# Side-chain swaps in a minibinder against a Candida albicans G domain

The target is the CP-type G domain of mitochondrial Genetic interactor of prohibitins 3 from Candida albicans.

Target sequence: IPKLQQVLSTIPVDAPLVYVFSANDFPMGINKDIFQYRPPQQIYFVMTKSDILIPKTNVAFYNNFKKFLQNYMFKKFNVPRENVFIASGKDRWKMTDLYHFIPNYSYIIGDTNCGKSTLVKSLLINHHVKHWKYEALQQRPDEKQSSSASLKNKDFKKLDRLIDSFSSKNGPGTSHIPGFTRDVVPVDIDGIKELFDVPGFTTN

Starting binder sequence: MKTVEEVEKISEKLLPDFGKNPDKIGDALMKLTSEQQEELAKKKGIDIDDYFPDTRPDVAFILLAYYMREWRKLMRRKNQ

Folding the sequences together gives this model.
């Protein structure tokens, strides 16, 4: 499992970075050495697994925690407040907002257990589910303005196949063992935005 | 108004339920003043100067992360 510096050696020095870290490891989940190699303004931080700290039904608590985290990252590391995002990673909650948050051609980095792969899969699934719904509604015009145009049991089977297809596209060696994939893997979200999935690093 | 000791006891009572309702401990911590939150953080061995807190919610969220880690320790012991 590579260390942070080894991972960064494969990334253009001016490329935007998306640093994924887990709420389970807050506040110690960020390898501070990143700031020796890249300016804070170039780095976009995404906290995953936030449901451990923030129940999804408490929007006020989420907003307060987000404001706190933005201030914490700014004061401690000089990270712009707009460069901080909070996600679940397990579901498609806020994945459209995450899409707009992430710069095009960015490199997605993080510790091997941060939930990076799950987050990238959730982002892709969210896009394909929305696109699939749009196309399905074009074939049924009487339903396209209805909120009842939702996923059904057969649609969940298609979603499962989509998830399997996405796993196959993540590069050589389809193993999900952390640190097994050793290459940077391009991830095309929608033909417009492309990301680069970088092998997880260890801080040990 | 609650005392530090009352909120500490409430938080410890709520700790096993942290995975489902972390905001209940968060809410209890926010009943303390900023000075009381700092007092509790010091009692728990948290170096709050490392976090640069400005406001009451800042220290409360630092404490919440502390209780999250205590909850994870509790869950690991239960799984052994």
């Amino acid at each position: 499992i590579p260390k942070l510096q080894q991972v960064l050696s494969t990334i253009p020095v001016d490329a935007p970075l998306v640093y994924v870290f887990s709420a389970n490891d807050f506040p110690m989940g960020i390898n501070k050495d990143i700031f020796q190699y890249r300016p804070p303004q170039q780095i976009y931080f995404v906290m995953t697994k936030s449901d451990i700290l923030i129940p999804k039904t408490n929007v006020a608590f989420y907003n307060n925690f987000k404001k706190f985290l933005q201030n914490y990252m700014f004061k401690k590391f000089n990270v712009p407040r707009e460069n901080v995002f909070i996600a679940s990673g397990k579901d498609r909650w806020k994945m459209t907002d995450l899409y707009h948050f992430i710069p095009n051609y960015s490199y997605i980095i993080g510790d091997t257990n941060c939930g990076k792969s799950t987050l990238v899969k959730s982002l892709l699934i969210n896009h394909h589910v929305k696109h699939w719904k749009y196309e399905a509604l074009q074939q049924r015009p009487d339903e396209k303005q209805s909120s009842s145009a939702s996923l059904k049991n057969k649609d969940f089977k298609k979603l499962d196949r989509l998830i399997d297809s996405f796993s196959s596209k993540n590069g050589p060696g389809t193993s999900h063992i952390p640190g097994f994939t050793r290459d940077v893997v391009p991830v095309d979200i929608d033909g417009i935005k492309e990301l680069f999935d970088v092998p997880g690093f260890t801080t040990n | 108004m609650k005392t530090v000791e009352e909120v500490e006891k409430i938080s410890e009572k709520l700790l096993p339920d942290f995975g489902k309702n972390p905001d209940k401990i968060g809410d209890a911590l926010m009943k303390l003043t900023s000075e009381q939150q700092e007092e509790l953080a010091k009692k728990k061995g948290i170096d709050i100067d490392d976090y640069f807190p400005d406001t009451r919610p800042d220290v409360a969220f630092i404490l919440l992360a502390y209780y999250m880690r205590e909850w994870r320790k509790l869950m690991r012991r239960k799984n052994q």

All structures and binding outcomes here are computed predictions, not measurements.

## Trial 1: Asp23 to Val and Gly26 to Phe

Both swaps lie in binder helix 2. Asp23 rests against target Pro55 and Phe61 and hydrogen-bonds to Asn58, while Gly26 only grazes target Phe61. Predicted affinity rises sharply, and this variant becomes the current lead.

Val23 retains only the Pro55 contact, and the new ring at position 26 packs against target Phe61. Binder Phe52 also gains a backbone hydrogen bond to target Asn71. Better cover for a hydrophobic patch is a likely reason, though neither swap is tested alone.

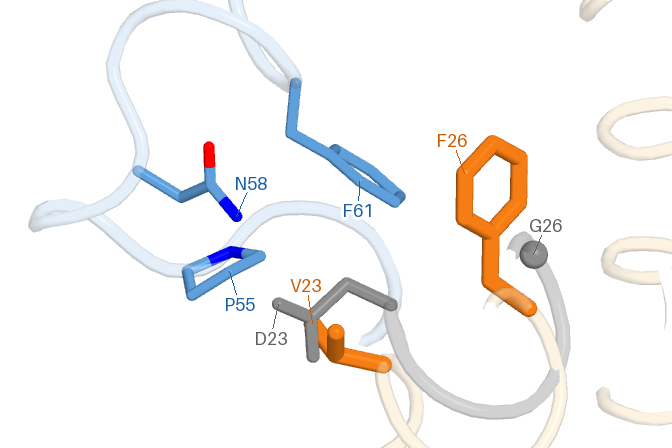
Asp23 to Val and Gly26 to Phe, with old side chains in gray, new ones in orange, and target Pro55, Asn58 and Phe61 in blue. These views use one predicted model apiece and draw its polar contacts as dashes; the discussion ignores those that don't recur across predictions.

## Trial 2: Arg69 to Lys

In the current lead, Arg69 of helix 4 lightly touches target Phe26 and Pro27. With lysine there, predicted binding is reduced, so arginine stays.

Lys69 hydrogen-bonds to the backbone of target Phe26, but binder Pro22 and Leu64 lose target Leu53, and the backbone bond to target Asn71 disappears. These distant losses may outweigh the contacts gained.

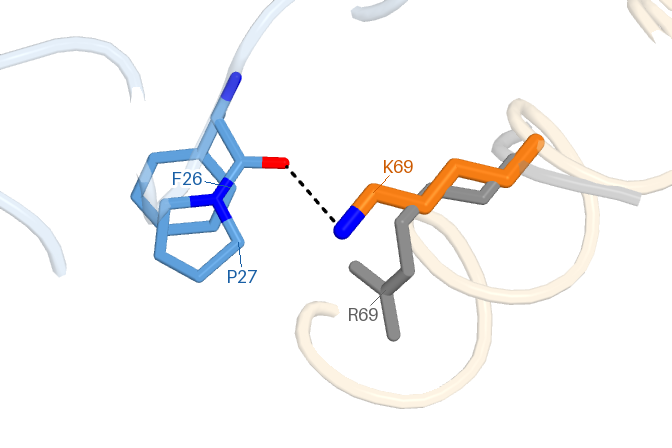
Arg69 to Lys, beside target Phe26 and Pro27.

## Trial 3: Asp50 to Val, Leu64 to Trp and Met68 to Ser

Binder loop residue Asp50 skims target Tyr72 and Lys76. In helix 4, Leu64 contacts target Leu53, and Met68 nestles among target Ala23, Asn24, Ile52 and Leu53. The modelled interaction gets much weaker, and the swaps are dropped.

No reliable binding arrangement emerges, so new contacts cannot be read. Serine may leave a cavity and tryptophan may crowd its neighbors, but the individual effects are unresolved.

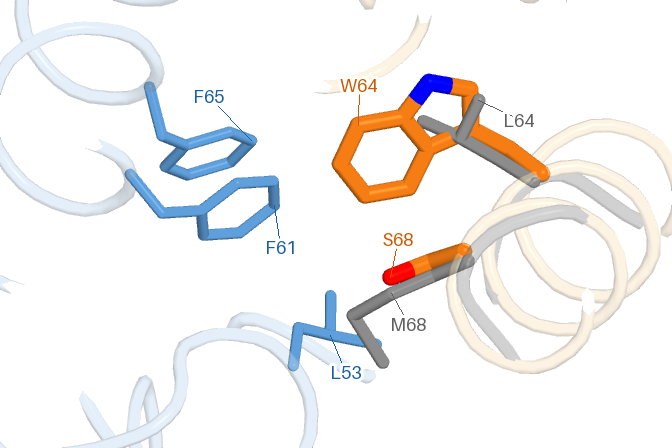
Met68 to Ser and Leu64 to Trp near target Leu53, Phe61 and Phe65, with the previous binder superimposed on the new pose.

## Trial 4: Gly19 to Lys, Asp54 to Glu and Ala65 to Leu

Each old residue makes only marginal contact: loop residues Gly19 and Asp54 with target Ile52 and Asn71 respectively, and Ala65 of helix 4 with target Phe26. Predicted binding is improved, and all three swaps enter the current lead.

Leu65 reaches target Phe26, Leu53 and Phe68. Glu54 hydrogen-bonds to target Asn71 and forms a salt bridge with Lys75, while binder Lys19 stays peripheral. The longer side chains at 54 and 65 plausibly close gaps with matching chemistry, although the credit cannot be divided.

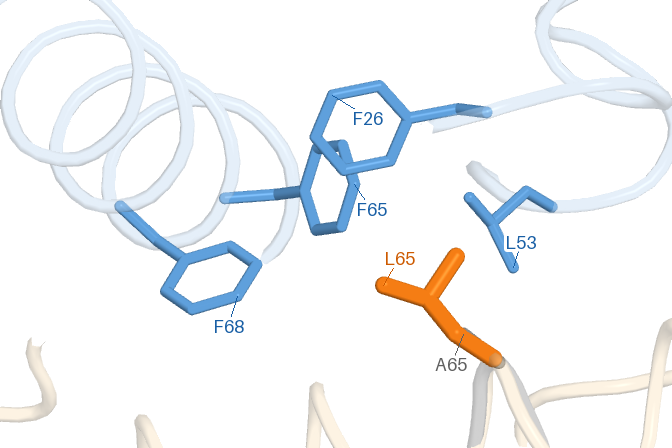
Ala65 to Leu, with target Phe26, Leu53, Phe65 and Phe68.

## Trial 5: Pro22 to Asn and Asp50 to Glu

Pro22 in helix 2 lies against target Leu53, and Asp50 brushes target Tyr72. Predicted binding is essentially unchanged, and the current lead stands.

Asn22 hydrogen-bonds to the backbone of target Ile52 and Leu53, and Glu50 pairs with target Lys76. The cost of removing water from these polar groups, plus some lost packing by binder Leu64 and Met68, may cancel the benefit.

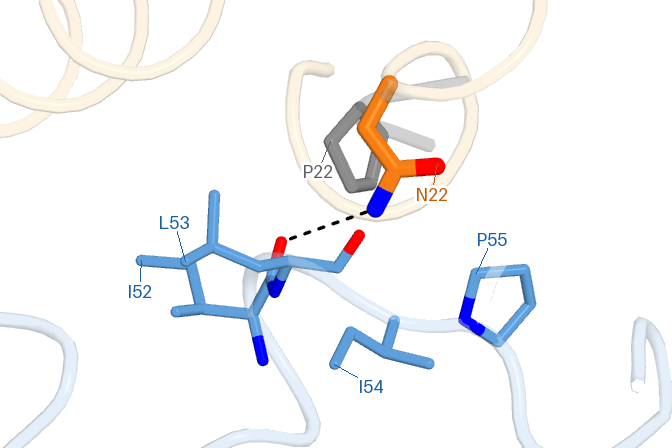
Pro22 to Asn, alongside target Ile52, Leu53, Ile54 and Pro55.

## Trial 6: Glu54 to Asn, Phe61 to Glu and Leu64 to Met

Glu54 bonds with target Asn71 and Lys75. Binder Phe61, in helix 4, sits among target Phe61, Asn64, Phe65 and Phe68, while Leu64 meets target Leu53 and Phe61. Predicted affinity falls steeply, and the variant is set aside.

The binder can no longer be placed with confidence. Replacing a ring with a carboxylate inside an aromatic cluster is the likeliest cause, but the other swaps may contribute.

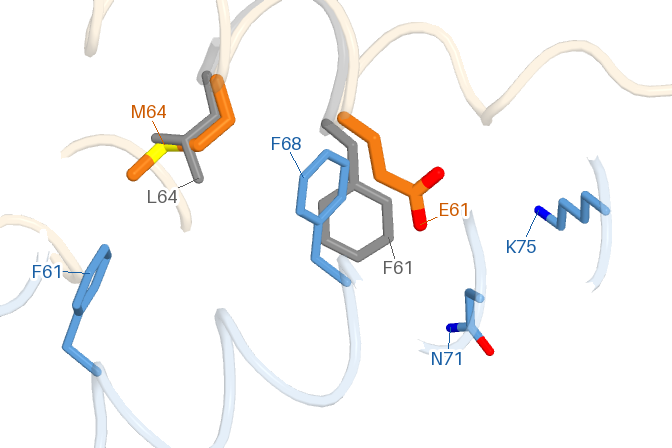
Phe61 to Glu and Leu64 to Met near target Phe61, Phe68, Asn71 and Lys75, with the previous binder overlaid on the new pose.

## Trial 7: Ser11 to Val and Lys31 to Ser

Neither Ser11 in helix 1 nor Lys31 in helix 2 consistently touches the target. Predicted affinity holds about level, and neither swap is kept. The replacements also make no lasting contact, which probably explains the neutral result.

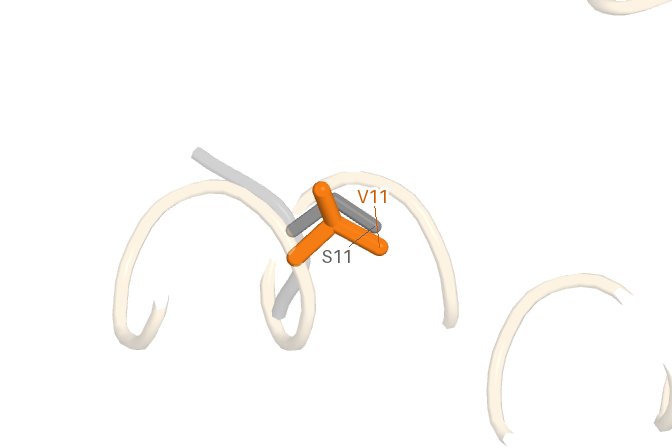
Ser11 to Val, with no target residue near enough to show.

## Trial 8: Phe52 to Trp and Arg72 to Gln

Binder loop residue Phe52 contacts target Tyr72, Lys75 and Lys76, besides its backbone bond to Asn71. Arg72 in helix 4 hydrogen-bonds to the backbone of target Asn24 and forms a salt bridge with Asp25. The modelled interaction is about as strong as before, leaving the current lead in place.

Both hydrogen bonds survive, although Trp52 packs only against target Lys75 and Gln72 lacks the salt bridge. A new pairing of binder Asp50 with target Lys76 may compensate.

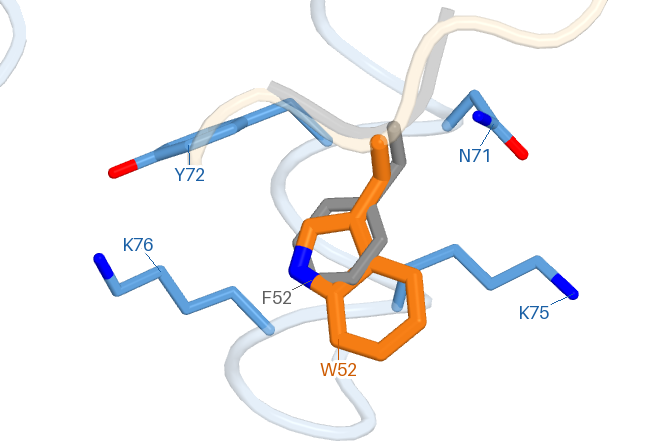
Phe52 to Trp, with target Asn71, Tyr72, Lys75 and Lys76.

## Trial 9: Met68 to Lys

Met68 now contacts target Ala23, Asn24 and Ile52. The swap is predicted to diminish binding and is not retained.

Lys68 hydrogen-bonds to the backbone of target Ala23, Asn24 and Phe26, but loses Ile52. The salt bridge from binder Glu54 to target Lys75 also goes. Placing a charge in this partly hydrophobic site probably costs more than the new bonds return.

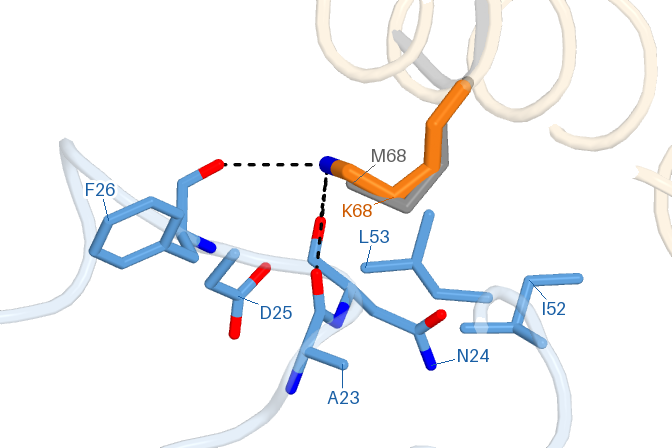
Met68 to Lys, among target Ala23, Asn24, Asp25, Phe26, Ile52 and Leu53.

## Trial 10: Asp50 to Met

Asp50 makes only glancing contact with target Tyr72. Predicted binding is about the same with methionine, so aspartate remains. Met50 is equally peripheral, suggesting that this side chain contributes little.

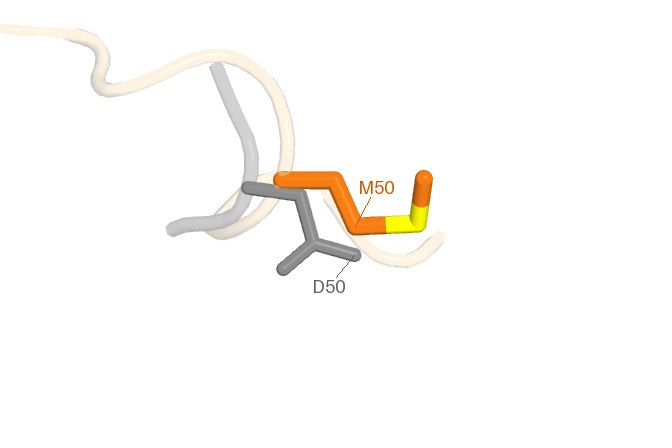
Asp50 to Met, with no target residue within drawing range.

## Trial 11: Pro57 to Gln

Pro57 in helix 4 leans on target Asn64. The modelled interaction gets stronger, and Gln57 joins the current lead.

Glutamine preserves that packing and adds a hydrogen bond to Asn64, which proline's side chain cannot make. This pairing of amides probably helps, as may a new contact between binder Leu65 and target Phe65.

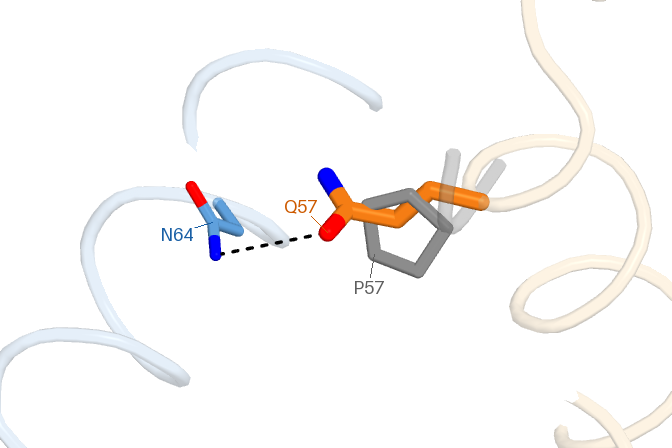
Pro57 to Gln, next to target Asn64.

## Trial 12: Pro22 to Met and Asp58 to Glu

Pro22 touches target Leu53 and Pro55, and Asp58 in helix 4 lies against target Phe68. Predicted binding is greatly reduced, and both swaps are discarded.

Met22 adds contacts with target Ile52 and Ile54, and Glu58 still meets Phe68. However, binder Val23 loses target Phe61, and the backbone bond to target Asn71 breaks. The larger side chains may shift the binder, but the contacts do not explain so large a drop.

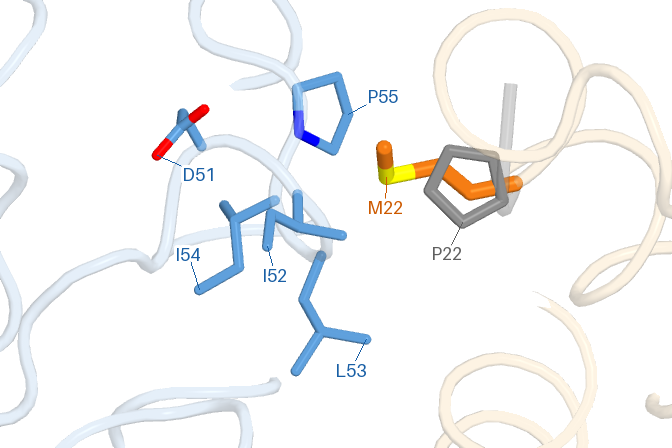
Pro22 to Met, with target Asp51, Ile52, Leu53, Ile54 and Pro55.

## Trial 13: Pro22 to Thr and Gln57 to Met

Pro22 rests on target Leu53 and Pro55, while Gln57 hydrogen-bonds to target Asn64. Predicted affinity scarcely moves, and the current lead is retained.

Thr22 keeps the Leu53 contact, and Met57 packs against Asn64 without the hydrogen bond. Side-chain reach or the removal of proline may therefore matter as much as that bond, unless Thr22 offsets its loss.

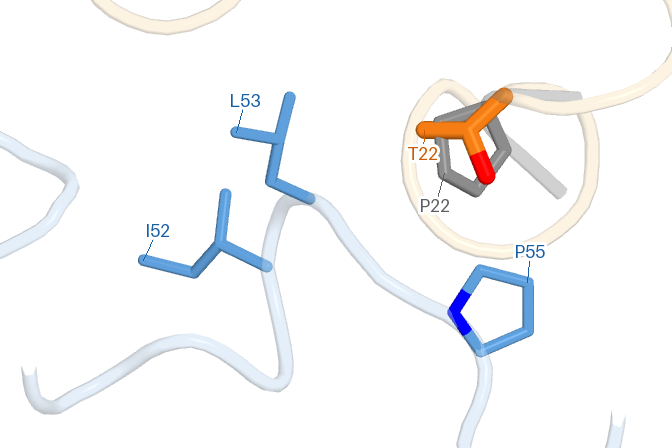
Pro22 to Thr, near target Ile52, Leu53 and Pro55.

## Trial 14: Met68 to Leu and Gln80 to Arg

Met68 contacts target Ala23, Asn24, Ile52 and Leu53, whereas the binder's C-terminal Gln80 has no regular partner on the target. Predicted binding is effectively unchanged, and neither swap is adopted.

Leu68 retains only target Ile52, and Arg80 remains unengaged. Given the lysine result, nonpolar character at position 68 seems to matter more than the extent of contact.

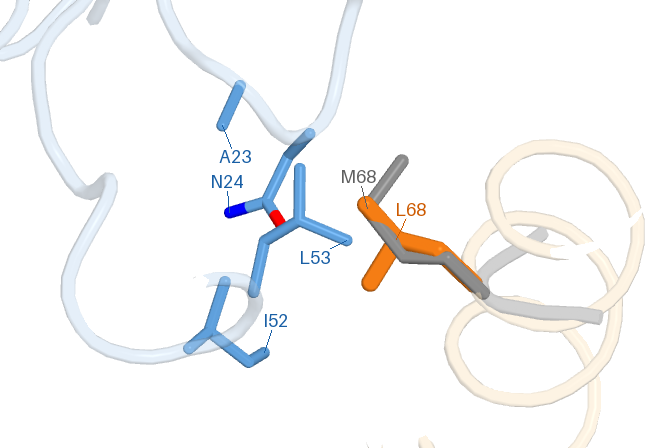
Met68 to Leu, with target Ala23, Asn24, Ile52 and Leu53.

## The final design and what the predictions favor

The best design comes from trial 11, and its predicted binding is greatly improved over the start. It carries Gly19 to Lys, Asp23 to Val, Gly26 to Phe, Asp54 to Glu, Pro57 to Gln and Ala65 to Leu.

Final binder sequence: MKTVEEVEKISEKLLPDFKKNPVKIFDALMKLTSEQQEELAKKKGIDIDDYFPETRQDVAFILLLYYMREWRKLMRRKNQ

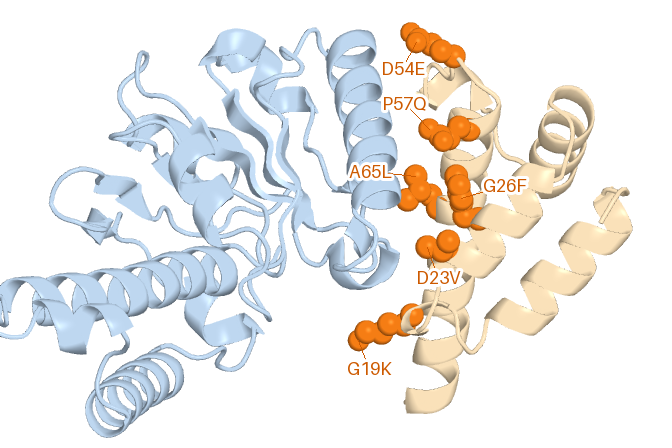
The final complex, with the target in pale blue, the binder in pale orange and side chains that differ from the start as orange spheres.

The predictions favor a hydrophobic face centered on binder helix 4. An aromatic ring at 61 and a leucine-sized side chain at 65 together cover target Phe26, Leu53, Phe61, Phe65 and Phe68, while methionine or leucine at 68 meets target Ile52. Binder Val23 and Phe26 extend this surface over target Pro55 and Phe61. Binder Phe18, Tyr51, Ile62 and Trp71 also pack at the interface but are never varied.

Around this core, the favored design has Glu54 reaching target Lys75, a long neutral side chain at 57 against target Asn64, and a backbone bond from binder residue 52 to target Asn71. Extra polar bonds alone do not reliably raise predicted affinity, and swaps away from the interface show no clear effect.

The predictions argue against lysine at binder position 68. They also suggest caution with serine at 68, a charge at 61, tryptophan at 64, and methionine at 22 paired with glutamate at 58, although that evidence comes only from combined swaps.